An arginine on a helix of the target, an HTH MarR-type domain-containing protein from Mycobacteriales, lay among acidic and aromatic side chains of the starting nanobody. Around it, the site combined further charged residues with nonpolar patches.

Target sequence: MSEDHEPWQSPVHRDLVAELLRMSRRKGLLPPSVGLEKSAFAILWVLSDGRPRTLRQLTEELELEQSTVNRQVNAAIKHGYLERFEVEDSLSKLIRPTDAGREAFRRDGLLRAERLEQVFADLAPGSPEALLHELRAFNDAYERTQDRHGAGQRDSKSDQRFKRGMV

Starting nanobody: QVKLEESGGGLVQAGGSLRLSCAASGSVSRIFDMGWFRQAPGKEREFVADIFMNVNWPYYADSVKGRFTIYRDNYKNTVYLQMNSLKPEDTAVYYCNAIVVRGSQNYWGQGTQVTVSS

This is the structural model for those sequences.
Amino acid sequence: MSEDHEPWQSPVHRDLVAELLRMSRRKGLLPPSVGLEKSAFAILWVLSDGRPRTLRQLTEELELEQSTVNRQVNAAIKHGYLERFEVEDSLSKLIRPTDAGREAFRRDGLLRAERLEQVFADLAPGSPEALLHELRAFNDAYERTQDRHGAGQRDSKSDQRFKRGMV
Amino acid sequence: QVKLEESGGGLVQAGGSLRLSCAASGSVSRIFDMGWFRQAPGKEREFVADIFMNVNWPYYADSVKGRFTIYRDNYKNTVYLQMNSLKPEDTAVYYCNAIVVRGSQNYWGQGTQVTVSS
Repeated sequence: MSEDHEPWQSPVHRDLVAELLRMSRRKGLLPPSVGLEKSAFAILWVLSDGRPRTLRQLTEELELEQSTVNRQVNAAIKHGYLERFEVEDSLSKLIRPTDAGREAFRRDGLLRAERLEQVFADLAPGSPEALLHELRAFNDAYERTQDRHGAGQRDSKSDQRFKRGMV
Repeated sequence: QVKLEESGGGLVQAGGSLRLSCAASGSVSRIFDMGWFRQAPGKEREFVADIFMNVNWPYYADSVKGRFTIYRDNYKNTVYLQMNSLKPEDTAVYYCNAIVVRGSQNYWGQGTQVTVSS
């Protein structure tokens, strides 16, 4: 009756997929009216290392369509969070955060951290650290095995949503 | 519940260098950013530099850009301020500051004196 070693019948596989979908469907830790738009947050996160990017570089790092990223960048510029600038002898403009963008990121980060503390306070002691450990291990294993399978003809576009659903 | 302890101040000649350290203890996982302010005699306390703990995103006052570098040690709850090309106008008491998540509560160190002689 029990089939303890049948992987495709395992409740763990089904339940894990369900939980990953629950996480990916969430709009984030904060209501949209309170925090940064998800797209502005993602762009500012990439730029937080102090290295300005071209639109192409942002597109590659965000793993979205270039027209989508261009629209997101323009919206963030209109809100005053980003600016374009020119570099000598370059036909491509670079994108960097403004002071207002850094401050908006700081404010949003404080609100996000507070919300996460509320969630963690509802868990048993040690649970946040265990969750981080297992998620990191999962992502590392996924990326290692993706390279082995990615030696073929096609790249998968679905990895983009999986990586972002955690933020 | 966060305690900040500064070190590394002292007397240095113009053009010299110093490295300040700020060691945090207590509820350090709740620190969102750490930074440095300074206060010269007869002047208001002014911002010098800060850094976000969730990313390594430093920010500097214009008066210190290119001369000062703020950074942190991921293995220690310590933030450093490397001060190069020091000028007499950098003479001040330097205070470490931390902002924690809940309530944006500020914590301050006791300060460390930096004196730059001409």

Both chains were numbered sequentially, without an antibody numbering scheme. The arginine, target Arg102, met the binder's CDR2, while CDR1 and CDR3 covered the stretch from target Arg106 to Glu117. All structures and effects on binding reported here were computed, not measured. Each mutant was made from and compared with the reference, the best design up to that point.

Tyrosine in place of binder Asp33, in CDR1, gave a much lower predicted affinity. The aspartate had formed a salt bridge with target Arg106, whereas the mutant could not be placed reliably on the target. Losing the negative charge, adding a bulky ring, or both probably accounted for the drop.

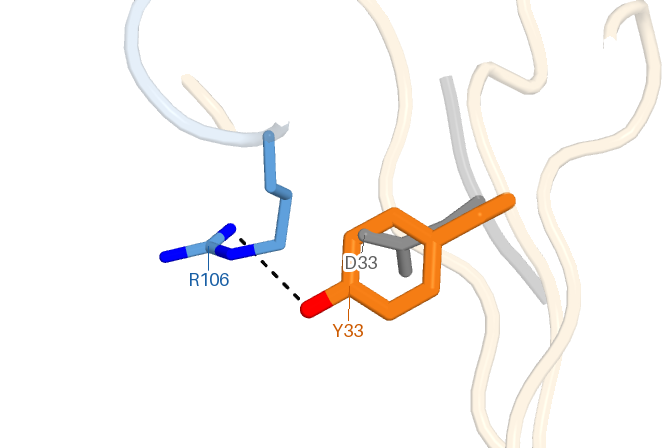
Tyrosine in place of binder Asp33 beside target Arg106, with the old side chain gray, the new one orange and target residues blue. Throughout, dashed lines are the polar contacts of just the one model drawn; some don't hold up in repeat predictions, and the text doesn't count them.

Phenylalanine in place of binder Ile99, in CDR3, was predicted to destabilize the complex severely. Isoleucine had rested against target Leu110, and no dependable binding geometry emerged without it. Both side chains are hydrophobic, so the difficulty probably lay in size or shape.

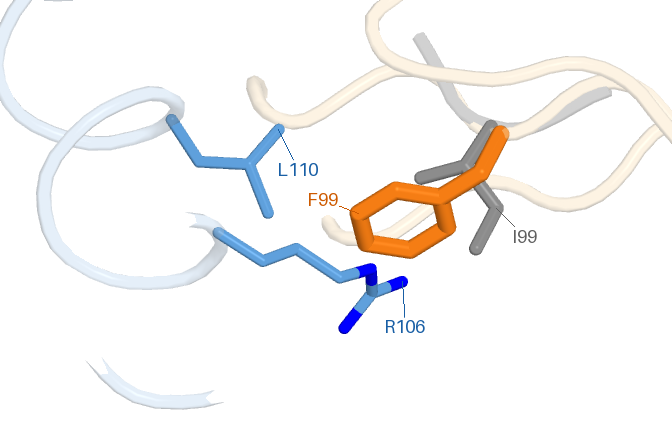
Phenylalanine in place of Ile99 near target Arg106 and Leu110, with the mutant laid onto the reference pose.

With valine in place of both Phe52 and Tyr59 in the binder's CDR2, predicted affinity was far lower. Phe52 had packed against target Arg102, Phe105 and Arg106, while Tyr59 had lain against target Asp99 and Arg102 and hydrogen-bonded to the aspartate. The mutant's position was uncertain, and the effects of removing each ring could not be separated.

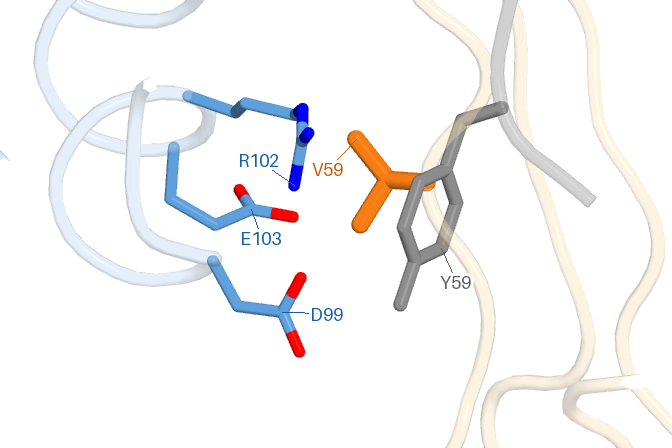
Valine in place of Tyr59, shown with target Asp99, Arg102 and Glu103.

Phenylalanine in place of binder Val101, in CDR3, left predicted affinity essentially unchanged. The ring kept valine's contacts with target Ala113, Glu114 and Glu117 and also reached Leu110. The position evidently had room, but the added contact brought no clear benefit, and the starting design remained the reference.

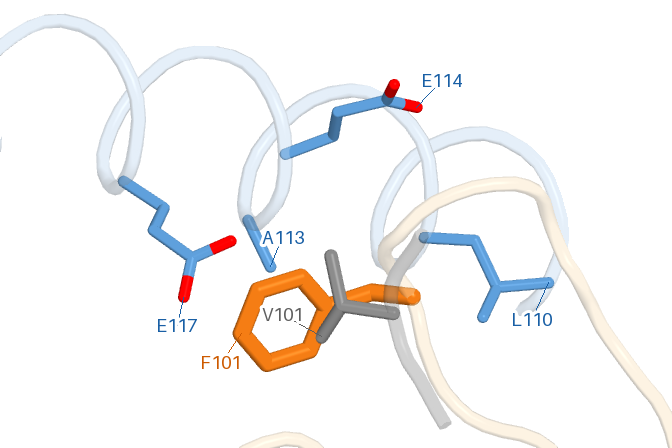
Phenylalanine in place of Val101, shown with target Leu110, Ala113, Glu114 and Glu117.

For tyrosine in place of binder Ile99, predicted affinity was much lower. The isoleucine's packing against target Leu110 gave way to a complex that could not be modelled with confidence. Together with the phenylalanine result, this suggested that the position suited a branched aliphatic side chain better than a ring.

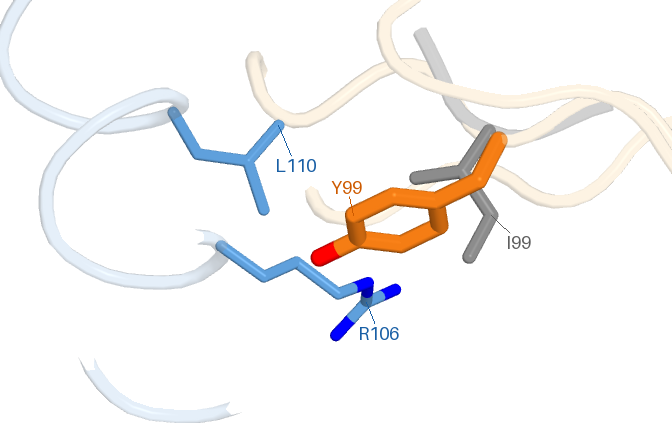
Tyrosine in place of Ile99 near target Arg106 and Leu110, with the mutant laid onto the reference pose.

Asparagine in place of binder Phe52, combined with phenylalanine in place of Val100 in CDR3, was predicted to destabilize the complex greatly. Val100 had only grazed target Leu110, and the mutant had no trustworthy orientation. A small polar amide may have been a poor partner for target Phe105 and the hydrocarbon portions of Arg102 and Arg106, although the new ring at position 100 could also have been responsible.

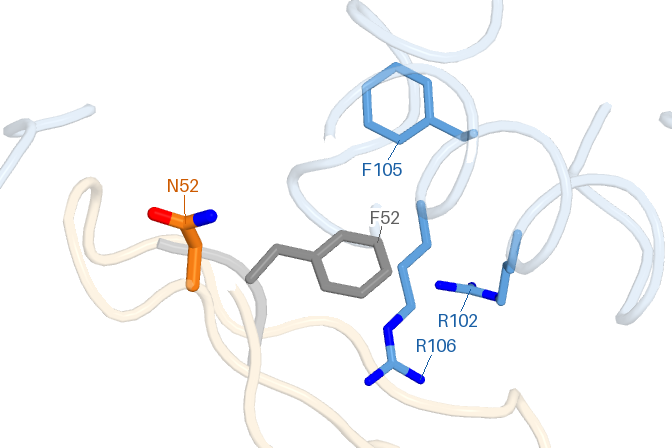
Asparagine in place of Phe52, shown with target Arg102, Phe105 and Arg106.

A mutant with isoleucine in place of binder Val55, in CDR2, and arginine in place of Val100 had a far lower predicted affinity. Val55 had sat against target Trp45, Ser48 and Phe105, but the new contacts could not be established. Isoleucine was the milder change, whereas arginine brought a positive charge toward an arginine-rich helix. Neither substitution was tested alone.

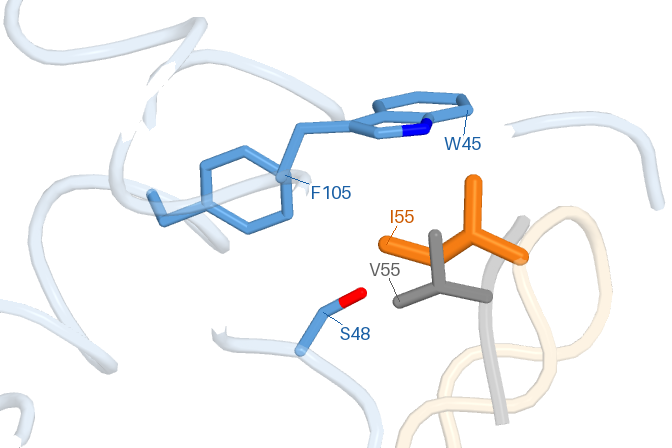
Isoleucine in place of Val55, shown with target Trp45, Ser48 and Phe105.

Glycine in place of binder Tyr59 was predicted to stabilize the complex. The tyrosine's hydrogen bond to target Asp99 disappeared, and glycine made only marginal contact with Arg102. However, binder Asp50 and Pro58 gained backbone hydrogen bonds to that arginine, suggesting that removing the ring let the loop settle around it. Binder Asp62, in the framework, also came near the like-charged target Asp99. This mutant became the reference.

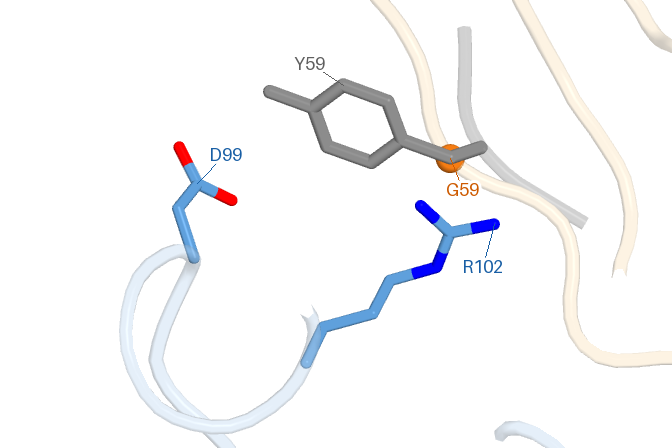
Glycine in place of Tyr59, shown with target Asp99 and Arg102.

Predicted affinity was higher with leucine in place of binder Phe52 and isoleucine in place of Asn54, both in CDR2. Leucine preserved the packing against target Arg102, Phe105 and Arg106. Asparagine had only brushed target Trp45 and Phe105, whereas isoleucine lay against Trp45, a plausible nonpolar match. In CDR3, binder Ser104 also gained a hydrogen bond to target Glu114. The gain could not be assigned to either substitution, and both were carried forward with Gly59.

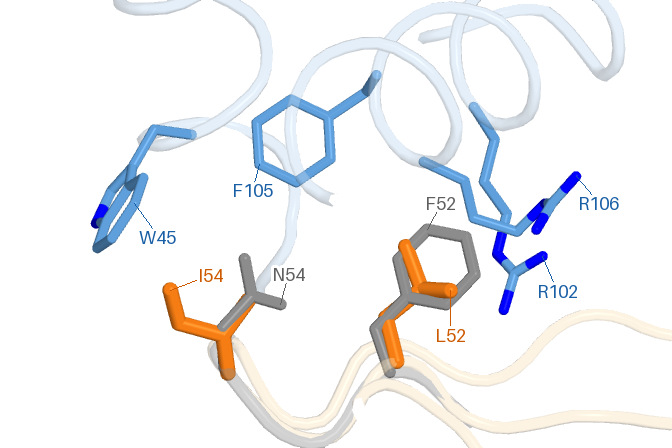
Leucine in place of Phe52 and isoleucine in place of Asn54, shown with target Trp45, Arg102, Phe105 and Arg106.

Leucine in place of binder Trp57, in CDR2, was predicted to destabilize the complex sharply. Tryptophan had spanned target Leu44, Ser48, Pro97, Arg102 and Phe105, with a backbone hydrogen bond to Arg102. No reliable arrangement was found for the mutant, probably because leucine was too small to cover the surface that the indole ring had occupied.

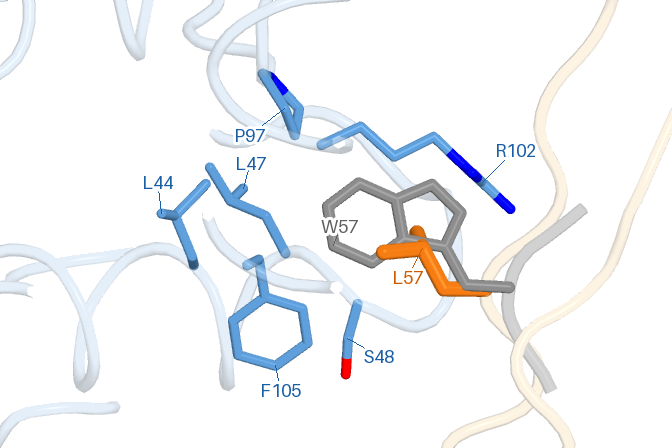
Leucine in place of Trp57, shown with target Leu44, Leu47, Ser48, Pro97, Arg102 and Phe105.

Aspartate in place of binder Gly59 lowered predicted affinity. Where glycine had made little contact, aspartate packed against target Arg102 and formed a salt bridge with it, but also sat near the negative target Asp99. Binder Asp62 moved away from Asp99, and a salt bridge from framework Lys65 to that residue was lost. Repulsion and the lost pairing may have outweighed the new attraction, and Gly59 was retained.

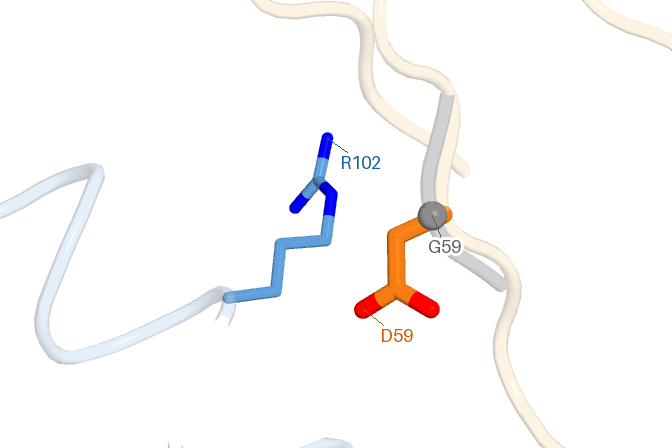
Aspartate in place of Gly59, shown with target Arg102.

With glutamate in place of binder Asp33, predicted affinity stayed about the same. The longer acid maintained the salt bridge with target Arg106. Given the earlier tyrosine result, charge appeared to matter more here than exact length. The reference kept its aspartate.

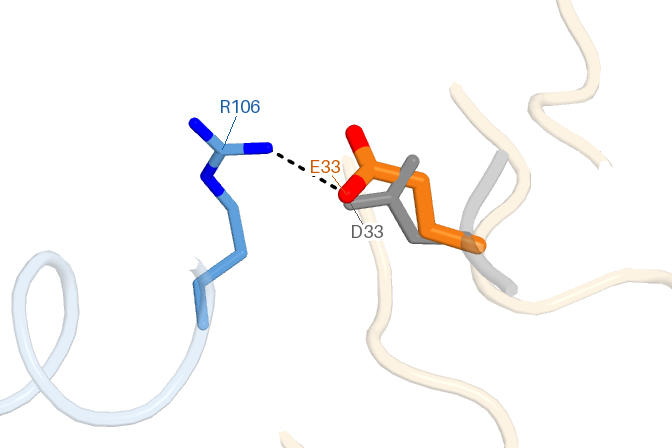
Glutamate in place of Asp33, shown with target Arg106.

Alanine in place of binder Ile51, in CDR2, resulted in a much lower predicted affinity. Isoleucine had touched target Arg102 only lightly, and alanine made no persistent contact with the target. So small a change in contacts did not explain the drop. The isoleucine may instead have supported the loop from within the nanobody.

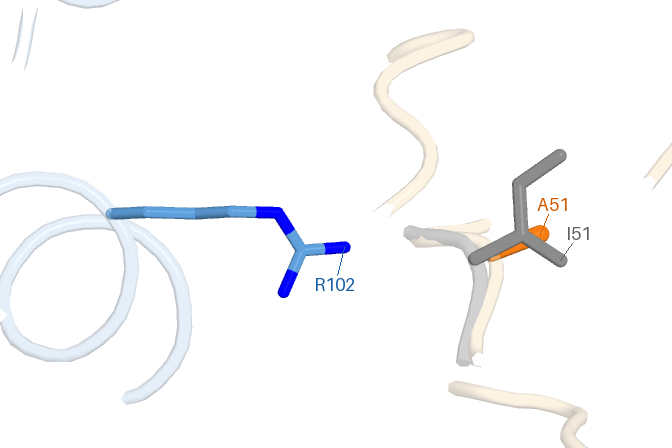
Alanine in place of Ile51, shown with target Arg102.

Phenylalanine in place of binder Val55 was predicted neither to stabilize nor to destabilize the complex appreciably. Like valine, it lay against target Trp45, Ser48 and Phe105. The patch apparently accepted a larger nonpolar group without rewarding it, and the substitution was not adopted.

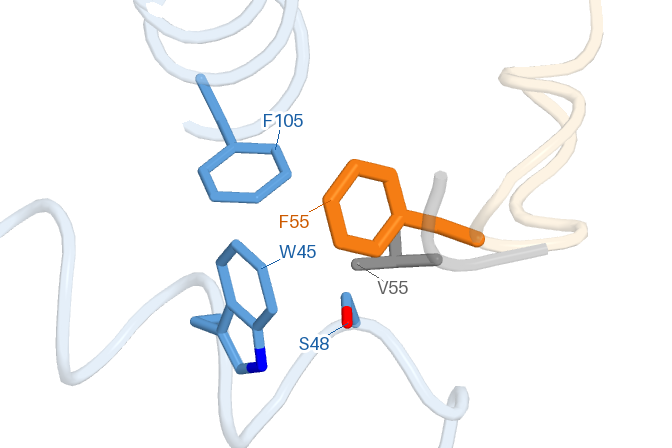
Phenylalanine in place of Val55, shown with target Trp45, Ser48 and Phe105.

Tryptophan in place of binder Asp50, in CDR2, together with phenylalanine in place of Ser104, made predicted affinity far lower. Tryptophan packed against target Arg102 and Arg106, but the aspartate's salt bridge and backbone hydrogen bond to Arg102 were gone. Phenylalanine met target Leu110 and Leu111, giving up serine's hydrogen bonds to Glu114. Binder Leu52 and Val55 also lost packing on target Arg102 and Phe105, respectively, and Trp57 lost its hydrogen bond to Arg102. The new rings apparently failed to compensate, although their separate effects were unknown.

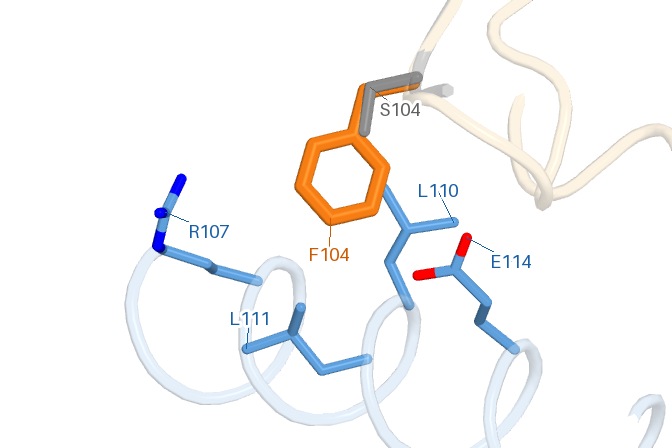
Phenylalanine in place of Ser104 near target Arg107, Leu110, Leu111 and Glu114, with the earlier binder laid onto the new pose.

Tyrosine in place of binder Phe32, in CDR1, raised predicted affinity. The ring still lay on target Arg106, Gly109 and Leu110, and the residue now hydrogen-bonded to the backbone of Arg106 and Leu110. The added hydroxyl probably anchored an already well-placed ring, offsetting the loss of a hydrogen bond from binder Ser104 to target Glu114. This mutant became the reference.

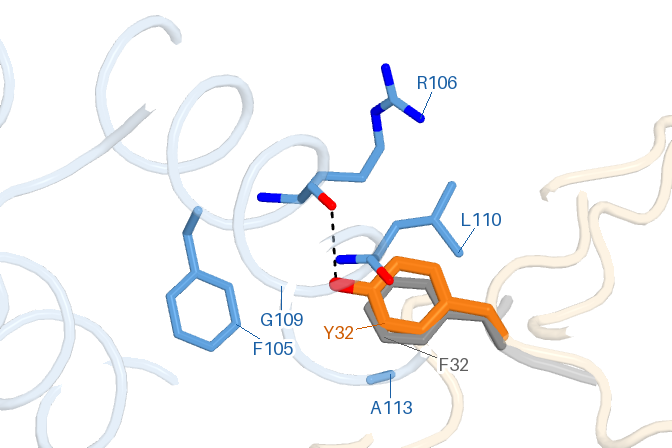
Tyrosine in place of Phe32, shown with target Phe105, Arg106, Gly109, Leu110 and Ala113.

The best design overall carried Tyr32, Leu52, Ile54 and Gly59. Its interface was modelled with confidence, and its predicted affinity was much higher than that of the starting nanobody.

Final nanobody: QVKLEESGGGLVQAGGSLRLSCAASGSVSRIYDMGWFRQAPGKEREFVADILMIVNWPGYADSVKGRFTIYRDNYKNTVYLQMNSLKPEDTAVYYCNAIVVRGSQNYWGQGTQVTVSS

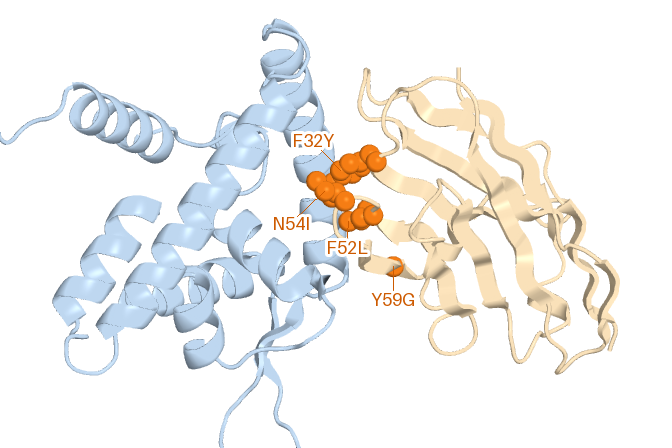
The whole final complex, with the target pale blue, the binder pale orange and side chains that differ from the start as orange spheres.

The predictions favored a binder that met the target's arginines with both charge and nonpolar cover. Target Arg106 paired with either acid at binder position 33, and target Arg102 with binder Asp50 and the CDR2 backbone, where glycine was the preferred residue at position 59. Binder Trp57 supplied a broad ring across target Leu44, Pro97 and Phe105, flanked by nonpolar side chains at positions 52, 54 and 55. Around target Leu110, the favored residues were a hydrogen-bonding tyrosine at binder position 32 and isoleucine at 99. Binder Arg30 paired with target Glu117, although it was never varied.

The predictions argued against rings at binder positions 33 and 99, against shrinking Trp57 or Ile51, and against an acid at position 59, next to target Asp99. Extra bulk at binder positions 55 and 101 was tolerated but offered no predicted advantage.